# Engineering an antibody Fv against HipA

The target is Protein HipA: MNMPNELNTRSERVVEEIRAEMARQQITVDALSEQSGIPISTLRRSVKGHRPFTINELFVITRLLDTTVVKIIQRTEDRLAA

The starting Fv, numbered sequentially along each chain, is: VH: QVQLQESGPGLVKPSETLSLTCTVSGGSINNSDYNWGWIRQPPGKGLEWIGSITDEEKTFYNPSLKSRVTISVDTSKNQFSLKMNSMTAADTAVYYCAREEIKEIEDEGGFYVNQIDYWGQGTLVTVSS VL: QSALTQPPSVSGAPGQRVAISCTGSSADIDPGQFVHWYQQLPRTAPKLLIYGNSVRPSGVPDRFSGSQSGTSASLVITGLQPEDEADYFCQSLAGSPRSQVFGTGTKVTVL

In silico complex, binder last:
């Protein structure tokens, strides 16, 4: 395991889990932008992994996805352990 | 391999409630990689999504049907169900249950999609007085 | 109530190319949303043909291809075969929250 890449992998996996949850919850990027108040171009960059989510953005987004930041992180950790 | 089988009455009287069950075999319904859906098709016409349910029992419904539709899951029987109230002749259709796969499209940062990867064989429900 | 618009029918001789359009509002089809295609052979349940605009599941011949541009998606069948005679439906997420929408359907006839 490459130590510098572990942190990048965790961040990338969190974003992957958010993308999976958006599909599970059947919500479009446009709808998520409108309901969260995050501008569409900003949200698209974050969803693609080109811009980190802020902590506040994670709380808003996971609430709109009917889940929690803790649950998203737990699923991410569970996938990394496998 | 997964298989989906619809069961329920083929004939329903107007104003009564339709109740259908989909039995899932070859895989567990309690899996966050899948949502479970109901779709209908009036004879000779197109497909209409009725609604879907997640492994955590969250439901999504077609807005035009939402007031009279309930979808539920029974994980102990590996089944999910459709209840539709106040049936009319316009509701005569083949009803399909479906598995909706939450899947990554590789490359370019890994988008996820929700598509129907398996359909049941369908069951005709006729609403007749 | 809302549906993606498809031509009611297209036809072609064996070996020819046919294309099926699927058109919706920007809320239904845009760069952040994906279109899926289903094939329904006569008197059978639909089956998944293309997902994520252009990805073929295992077992689907490479003569089927899909693409998306603007508010429109397209399914192309090259080398048309008699067994391709079927109804084809597109699907995406609807712009209203948390719902799915199918296209109106296209009957492909092989002449």
């Amino acid at each position: 395991m490459n130590m510098p890449n572990e942190l990048n992998t965790r961040s990338e996996r969190v974003v992957e889990e958010i993308r999976a949850e958006m599909a599970r919850q059947q919500i479009t990027v446009d709808a998520l932008s409108e309901q969260s108040g995050i501008p569409i171009s900003t949200l698209r960059r974050s969803v693609k992994g080109h811009r980190p989510f802020t902590i506040n953005e994670l709380f808003v987004i996971t609430r709109l996805l009917d889940t929690t930041v803790v649950k998203i992180i737990q699923r991410t950790e569970d996938r990394l352990a496998a | 391999q997964v298989q989906l089988q619809e069961s329920g009455p083929g004939l329903v009287k107007p104003s009564e409630t339709l109740s259908l069950t989909c039995t899932v075999s070859g895989g567990s319904i309690n899996n966050s990689d899948y949502n479970w859906g109901w779709i209908r098709q009036p004879p000779g016409k197109g497909l209409e999504w009725i609604g879907s349910i997640t492994d955590e029992e969250k439901t999504f419904y077609n807005p035009s049907l939402k007031s009279r539709v309930t979808i539920s899951v029974d994980t102990s029987k590996n089944q999910f169900s459709l209840k539709m109230n106040s049936m009319t002749a316009a509701d005569t259709a083949v009803y399909y249950c479906a598995r909706e796969e939450i899947k990554e499209i590789e490359d370019e940062g890994g988008f996820y999609v929700n598509q129907i990867d398996y359909w049941g064989q369908g069951t005709l429900v006729t609403v007749s007085s | 109530q809302s549906a993606l618009t498809q031509p009611p029918s297209v036809s072609g001789a064996p070996g020819q190319r046919v294309a099926i359009s699927c058109t919706g509002s920007s809320a239904d089809i845009d760069p952040g949303q994906f279109v899926h295609w289903y094939q329904q052979l006569p008197r059978t349940a639909p089956k998944l043909l293309i997902y994520g605009n252009s990805v073929r599941p295992s077992g689907v011949p490479d003569r089927f291809s899909g693409s998306q541009s603007g508010t429109s998606a397209s399914l192309v069948i090259t080398g048309l075969q008699p067994e391709d005679e079927a109804d084809y439906f597109c699907q995406s997420l609807a712009g209203s929250p948390r719902s799915q929408v199918f296209g109106t359907g296209t009957k492909v006839t092989v002449l």

All structures and binding outcomes here are computed predictions, not measurements.

## 1. Light Q100L

Light Q100L is predicted to impair binding and is discarded. In CDR-L3, Gln100 both rests against target Gln26 and hydrogen-bonds to it. Leucine preserves the packing but has no polar group for the bond, which suggests that this site needs more than a side chain of suitable size.

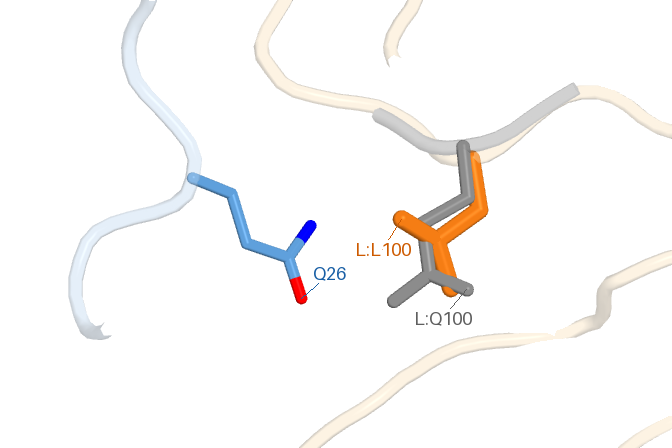
Light Q100L beside target Gln26, with the old side chain in gray, the new one in orange and the target in blue. These views use one predicted model apiece and draw its polar contacts as dashes; the text follows the consensus of the predictions, so the two can differ.

## 2. Heavy E56D

With heavy E56D, predicted affinity decreases, so the starting design stands. Glu56 in CDR-H2 forms salt bridges with target Lys71 and Arg75. Aspartate has the same charge but pairs only with Lys71, probably because it is one methylene shorter. Light Leu93 also loses contact with target Thr28.

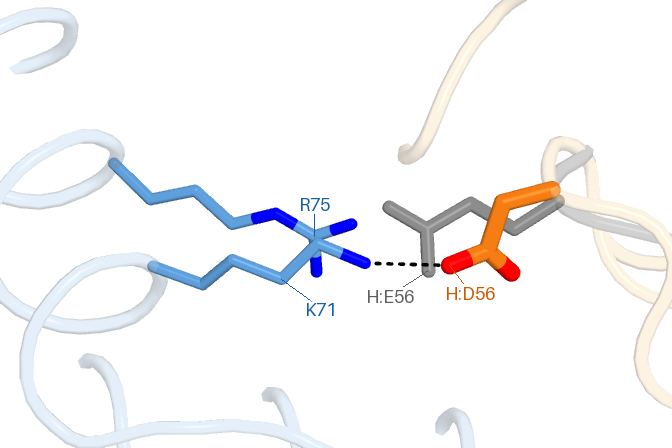
Heavy E56D with target Lys71 and Arg75.

## 3. Heavy S32R

Heavy S32R is predicted to be beneficial, and this variant becomes the best design so far. Ser32 in CDR-H1 hydrogen-bonds through its backbone to target Arg24. Arginine keeps that bond, lies against Arg24 and adds a salt bridge to target Glu21. These gains appear to outweigh both the nearby positive charges of target Arg24 and Arg75 and the loss of the bridge between heavy Glu56 and target Lys71.

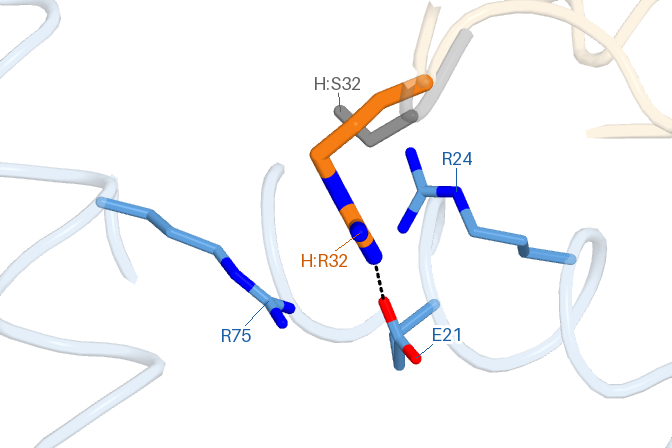
Heavy S32R with target Glu21, Arg24 and Arg75.

## 4. Light P31E

Light P31E leaves predicted affinity about the same and is not kept. Pro31 in CDR-L1 only grazes target Arg44, whereas glutamate forms a salt bridge with target Lys48. The attraction may do little more than repay the cost of stripping water from the charges.

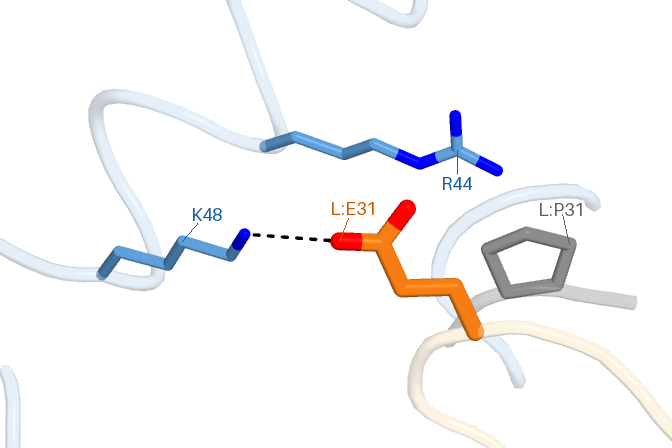
Light P31E with target Arg44 and Lys48.

## 5. Heavy R32S, D55S and E106Y; light P31V

Combining heavy R32S, D55S and E106Y with light P31V is predicted to be deleterious, and the set is dropped. Serine at heavy 32 gives up the salt bridge to target Glu21 and the packing against Arg24, although heavy Glu56 regains target Lys71. Heavy 55 loses a faint contact with Arg24, heavy 106 has no steady partner before or after, and light 31 still only brushes target Arg44. Losing heavy Arg32 is the likeliest cause, given variant 3, but the other mutations may contribute.

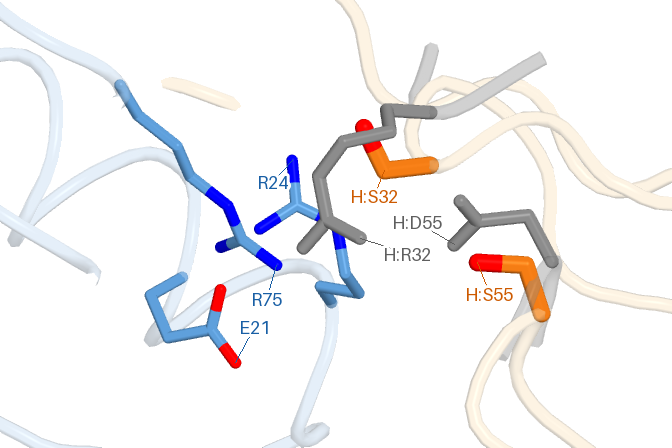
Heavy R32S and D55S with target Glu21, Arg24 and Arg75.

## 6. Heavy E104R

Predicted affinity increases with heavy E104R, which is carried forward. Glu104 in CDR-H3 makes only glancing contact with target Arg19, while arginine forms a salt bridge with target Glu16. Better charge complementarity is a plausible explanation, although this comparison cannot separate gaining arginine from losing glutamate.

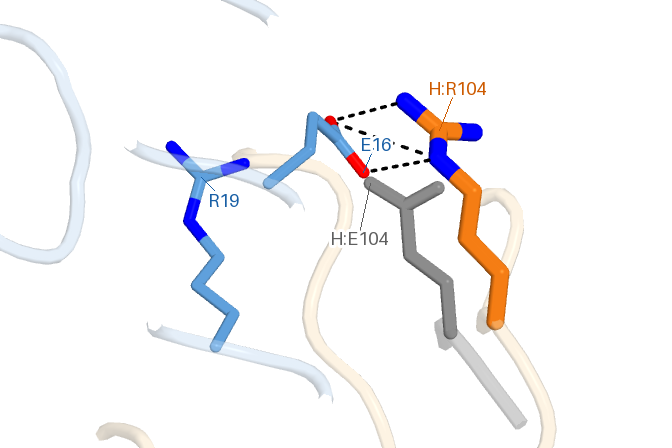
Heavy E104R with target Glu16 and Arg19.

## 7. Heavy I102E

Heavy I102E decreases predicted affinity, so isoleucine stays. This CDR-H3 residue sits against Ala23 and Arg24 on a target helix. Glutamate trades that packing for a salt bridge with Arg24, and heavy Asn114 loses its hydrogen bond to the backbone of target Ala23. A nonpolar fit seems to be worth more here than an ion pair.

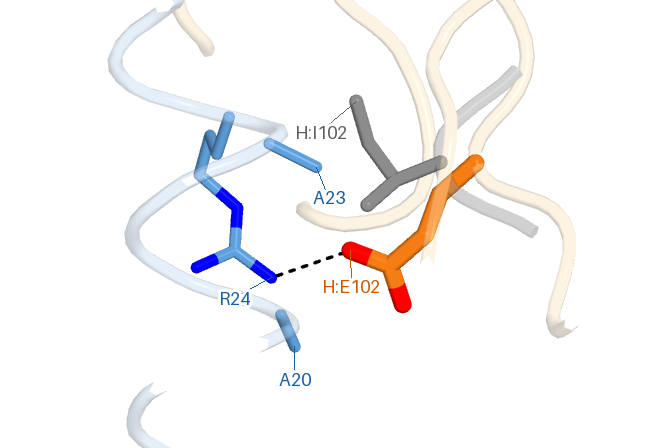
Heavy I102E with target Ala20, Ala23 and Arg24.

## 8. Light D30W

Light D30W is predicted to be neutral and is set aside. In the best design so far, Asp30 of CDR-L1 forms salt bridges with target Arg44 and Lys48. Tryptophan instead leans against Arg44, so its broad ring may roughly compensate for the lost charge pairing.

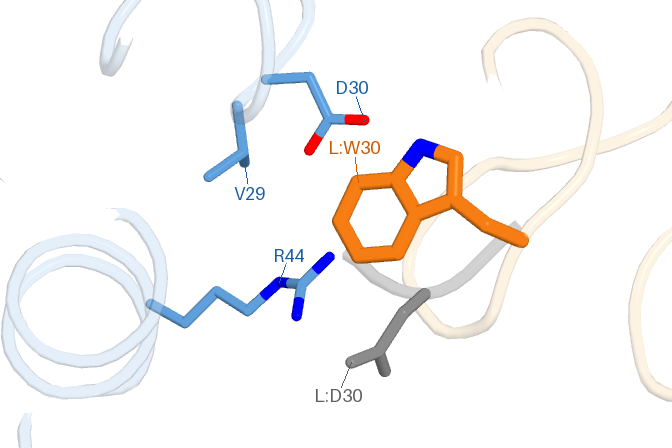
Light D30W with target Val29, Asp30 and Arg44, the old binder superimposed on the new pose.

## 9. Heavy R104G

Predicted affinity hardly changes with heavy R104G, and arginine is retained. Glycine loses the salt bridge to target Glu16, and the backbone of heavy Gly109 no longer hydrogen-bonds to target Arg19. These contacts therefore look dispensable, and the bridge alone is unlikely to explain the gain in variant 6.

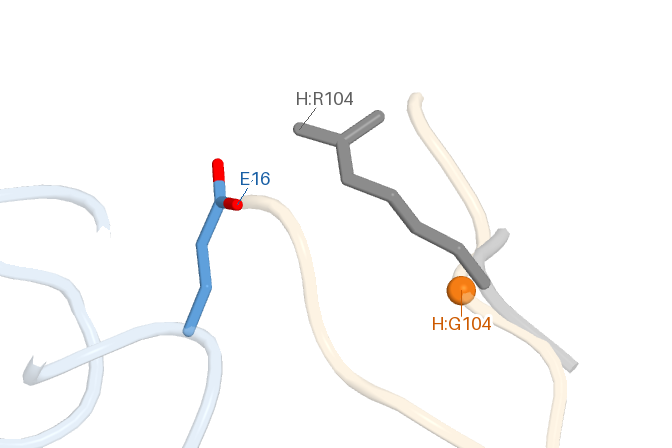
Heavy R104G with target Glu16.

## 10. Heavy N35D, I102L and G109L; light G32Y

Together, heavy N35D, I102L and G109L and light G32Y are predicted to impair binding severely, and none is kept. Beforehand, heavy Asn35 hydrogen-bonds to the backbone of target Arg24, and heavy Ile102 covers target Ala23 and Arg24. The backbone of heavy Gly109 bonds to target Arg19, while light Gly32 skims target Thr28.

The variant cannot be placed reliably on the target, so its contacts are unknown. Bulky replacements for glycine could distort the loops, and aspartate lacks asparagine's side-chain hydrogen-bond donor, but no mutation can be singled out.

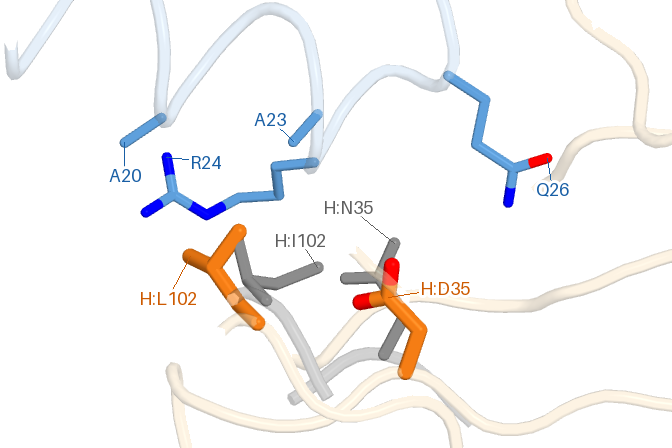
Heavy I102L and N35D with target Ala20, Ala23, Arg24 and Gln26.

## 11. Heavy R32Y, S52Q, R104H and G110Y

With heavy R32Y, S52Q, R104H and G110Y, predicted affinity decreases sharply, and the variant is rejected. Heavy Tyr32 keeps the backbone bond to target Arg24 but loses the packing there and the bridge to Glu21. Heavy His104 has no steady target contact.

Heavy Gln52 gains a hydrogen bond and packing with target Gln26, and heavy Tyr110 lies against target Arg19 while preserving its backbone bond. New contacts thus need not mean a better design, and these changes do not clearly explain so large a decline.

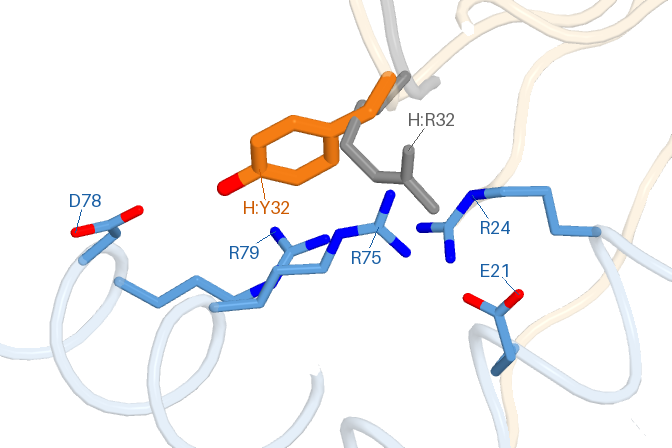
Heavy R32Y with target Glu21, Arg24, Arg75, Asp78 and Arg79.

## 12. Heavy F111M; light Q33T, G95S and P97V

Combining heavy F111M with light Q33T, G95S and P97V is predicted to improve binding, and all four join the best design so far. In CDR-L3, Gly95 scarcely reaches target Thr28 and Ala31, whereas serine nestles against Thr28 and hydrogen-bonds to its side chain and backbone. Heavy Met111 meets target Arg19, Val47 and Lys48, as phenylalanine does. Light Thr33 largely withdraws from target Thr28, and light 97 still has no steady partner.

Elsewhere, heavy Ile102 gains contact with target Ala20, and light Leu93 with target Ile27. On the other hand, heavy Arg104 nears the like charge of target Arg19, heavy Asn114 loses its bond to target Ala23, and light Gln100 loses its packing with target Gln26. Light Ser95 is an appealing explanation for the gain, but it is not tested alone.

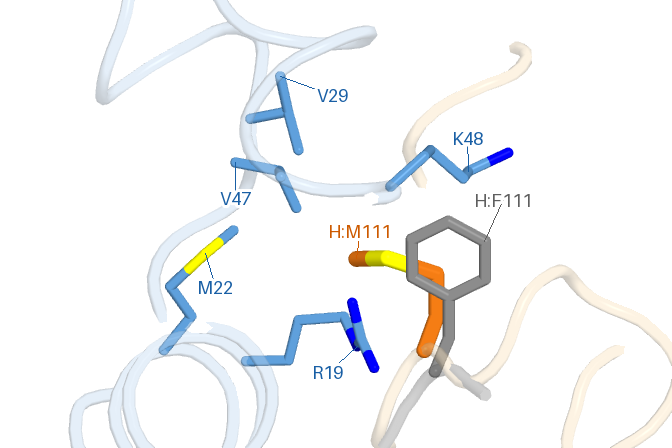
Heavy F111M with target Arg19, Met22, Val29, Val47 and Lys48.

## 13. Light S99A

Light S99A is predicted to be neutral and is not adopted. Serine and alanine at this CDR-L3 position both make only marginal contact with target Gln26, so the hydroxyl probably contributes little.

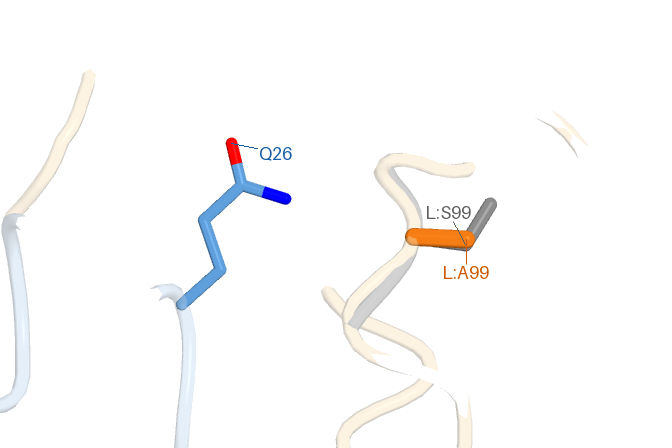
Light S99A with target Gln26.

## 14. Heavy R32Q, K58N and G109Q; light D30Y

Heavy R32Q, K58N and G109Q with light D30Y leave predicted affinity essentially unchanged and are not kept. Heavy Gln32 loses the bridge to target Glu21, but keeps the backbone bond to Arg24 and replaces repulsion from Arg75 with a hydrogen bond. Heavy 58 exchanges a salt bridge with target Asp66 for a hydrogen bond to Gln25.

Heavy Gln109 settles against target Lys48, and heavy Thr54 against target Arg24. Light Tyr30 removes a like-charge pairing with target Asp30, resting against it and hydrogen-bonding to target Thr28. Gains and losses may cancel.

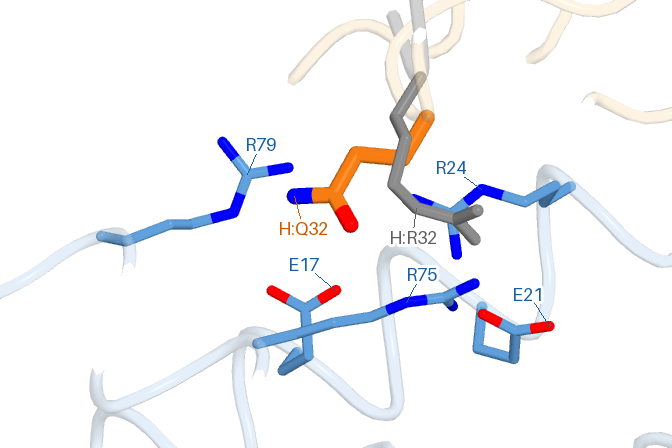
Heavy R32Q with target Glu17, Glu21, Arg24, Arg75 and Arg79.

## 15. Heavy R104E

Heavy R104E is predicted to have little effect on binding, so arginine remains. Glutamate replaces the packing and salt bridge at target Glu16 with a like-charge pairing, but it also removes the repulsion from target Arg19. That repulsion appears with variant 12, which may explain why undoing a previously beneficial mutation now costs so little.

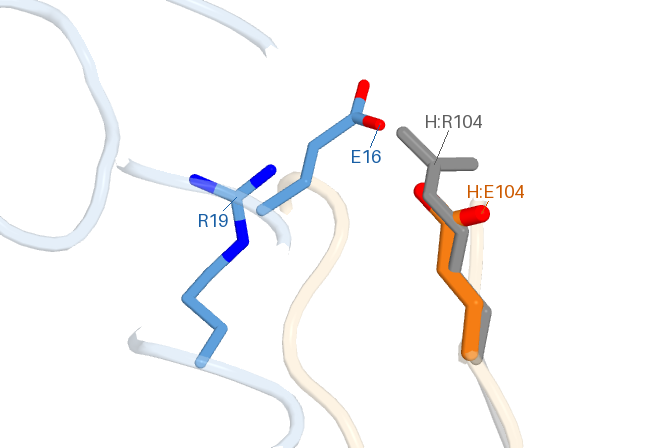
Heavy R104E with target Glu16 and Arg19.

## The resulting design

Variant 12 is the best overall, with a confidently modelled interface and predicted binding far better than at the start. It carries heavy S32R, E104R and F111M and light Q33T, G95S and P97V.

Its sequence is: VH: QVQLQESGPGLVKPSETLSLTCTVSGGSINNRDYNWGWIRQPPGKGLEWIGSITDEEKTFYNPSLKSRVTISVDTSKNQFSLKMNSMTAADTAVYYCAREEIKRIEDEGGMYVNQIDYWGQGTLVTVSS VL: QSALTQPPSVSGAPGQRVAISCTGSSADIDPGTFVHWYQQLPRTAPKLLIYGNSVRPSGVPDRFSGSQSGTSASLVITGLQPEDEADYFCQSLASSVRSQVFGTGTKVTVL

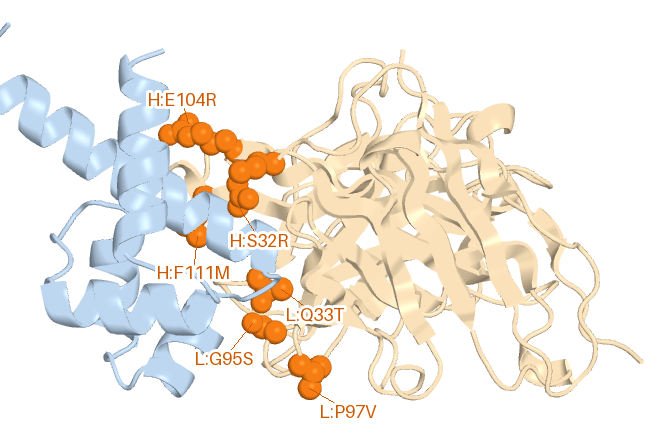
The whole final complex, with the target in pale blue, the binder in pale orange and side chains that differ from the start as orange spheres.

## What HipA wants from a binder

Along the target helix from Glu16 to Gln25, the predictions favor a nonpolar side chain at heavy 102 and arginine over serine at heavy 32, near target Glu21. Glutamine is tolerated at heavy 32 alongside other mutations. Heavy Asn35, Phe60, Gly110, Met111 and Tyr112 complete this surface, though none is tested alone. At heavy 56, glutamate's reach to target Arg75 appears useful, while the advantage of arginine at heavy 104 depends on context.

At the target loop from Gln26 to Thr28, the predictions favor a hydrogen-bonding side chain at light 100 and possibly a small polar one at light 95, supported by packing from light Leu93 and Arg98.

They disfavor shortening heavy Glu56, placing an acid at heavy 102 and making light 100 nonpolar. Both of the largest predicted losses include bulky replacements for loop glycines, which warrants caution, although glutamine at heavy 109 is tolerated in combination. An added salt bridge alone is no assurance of higher predicted affinity.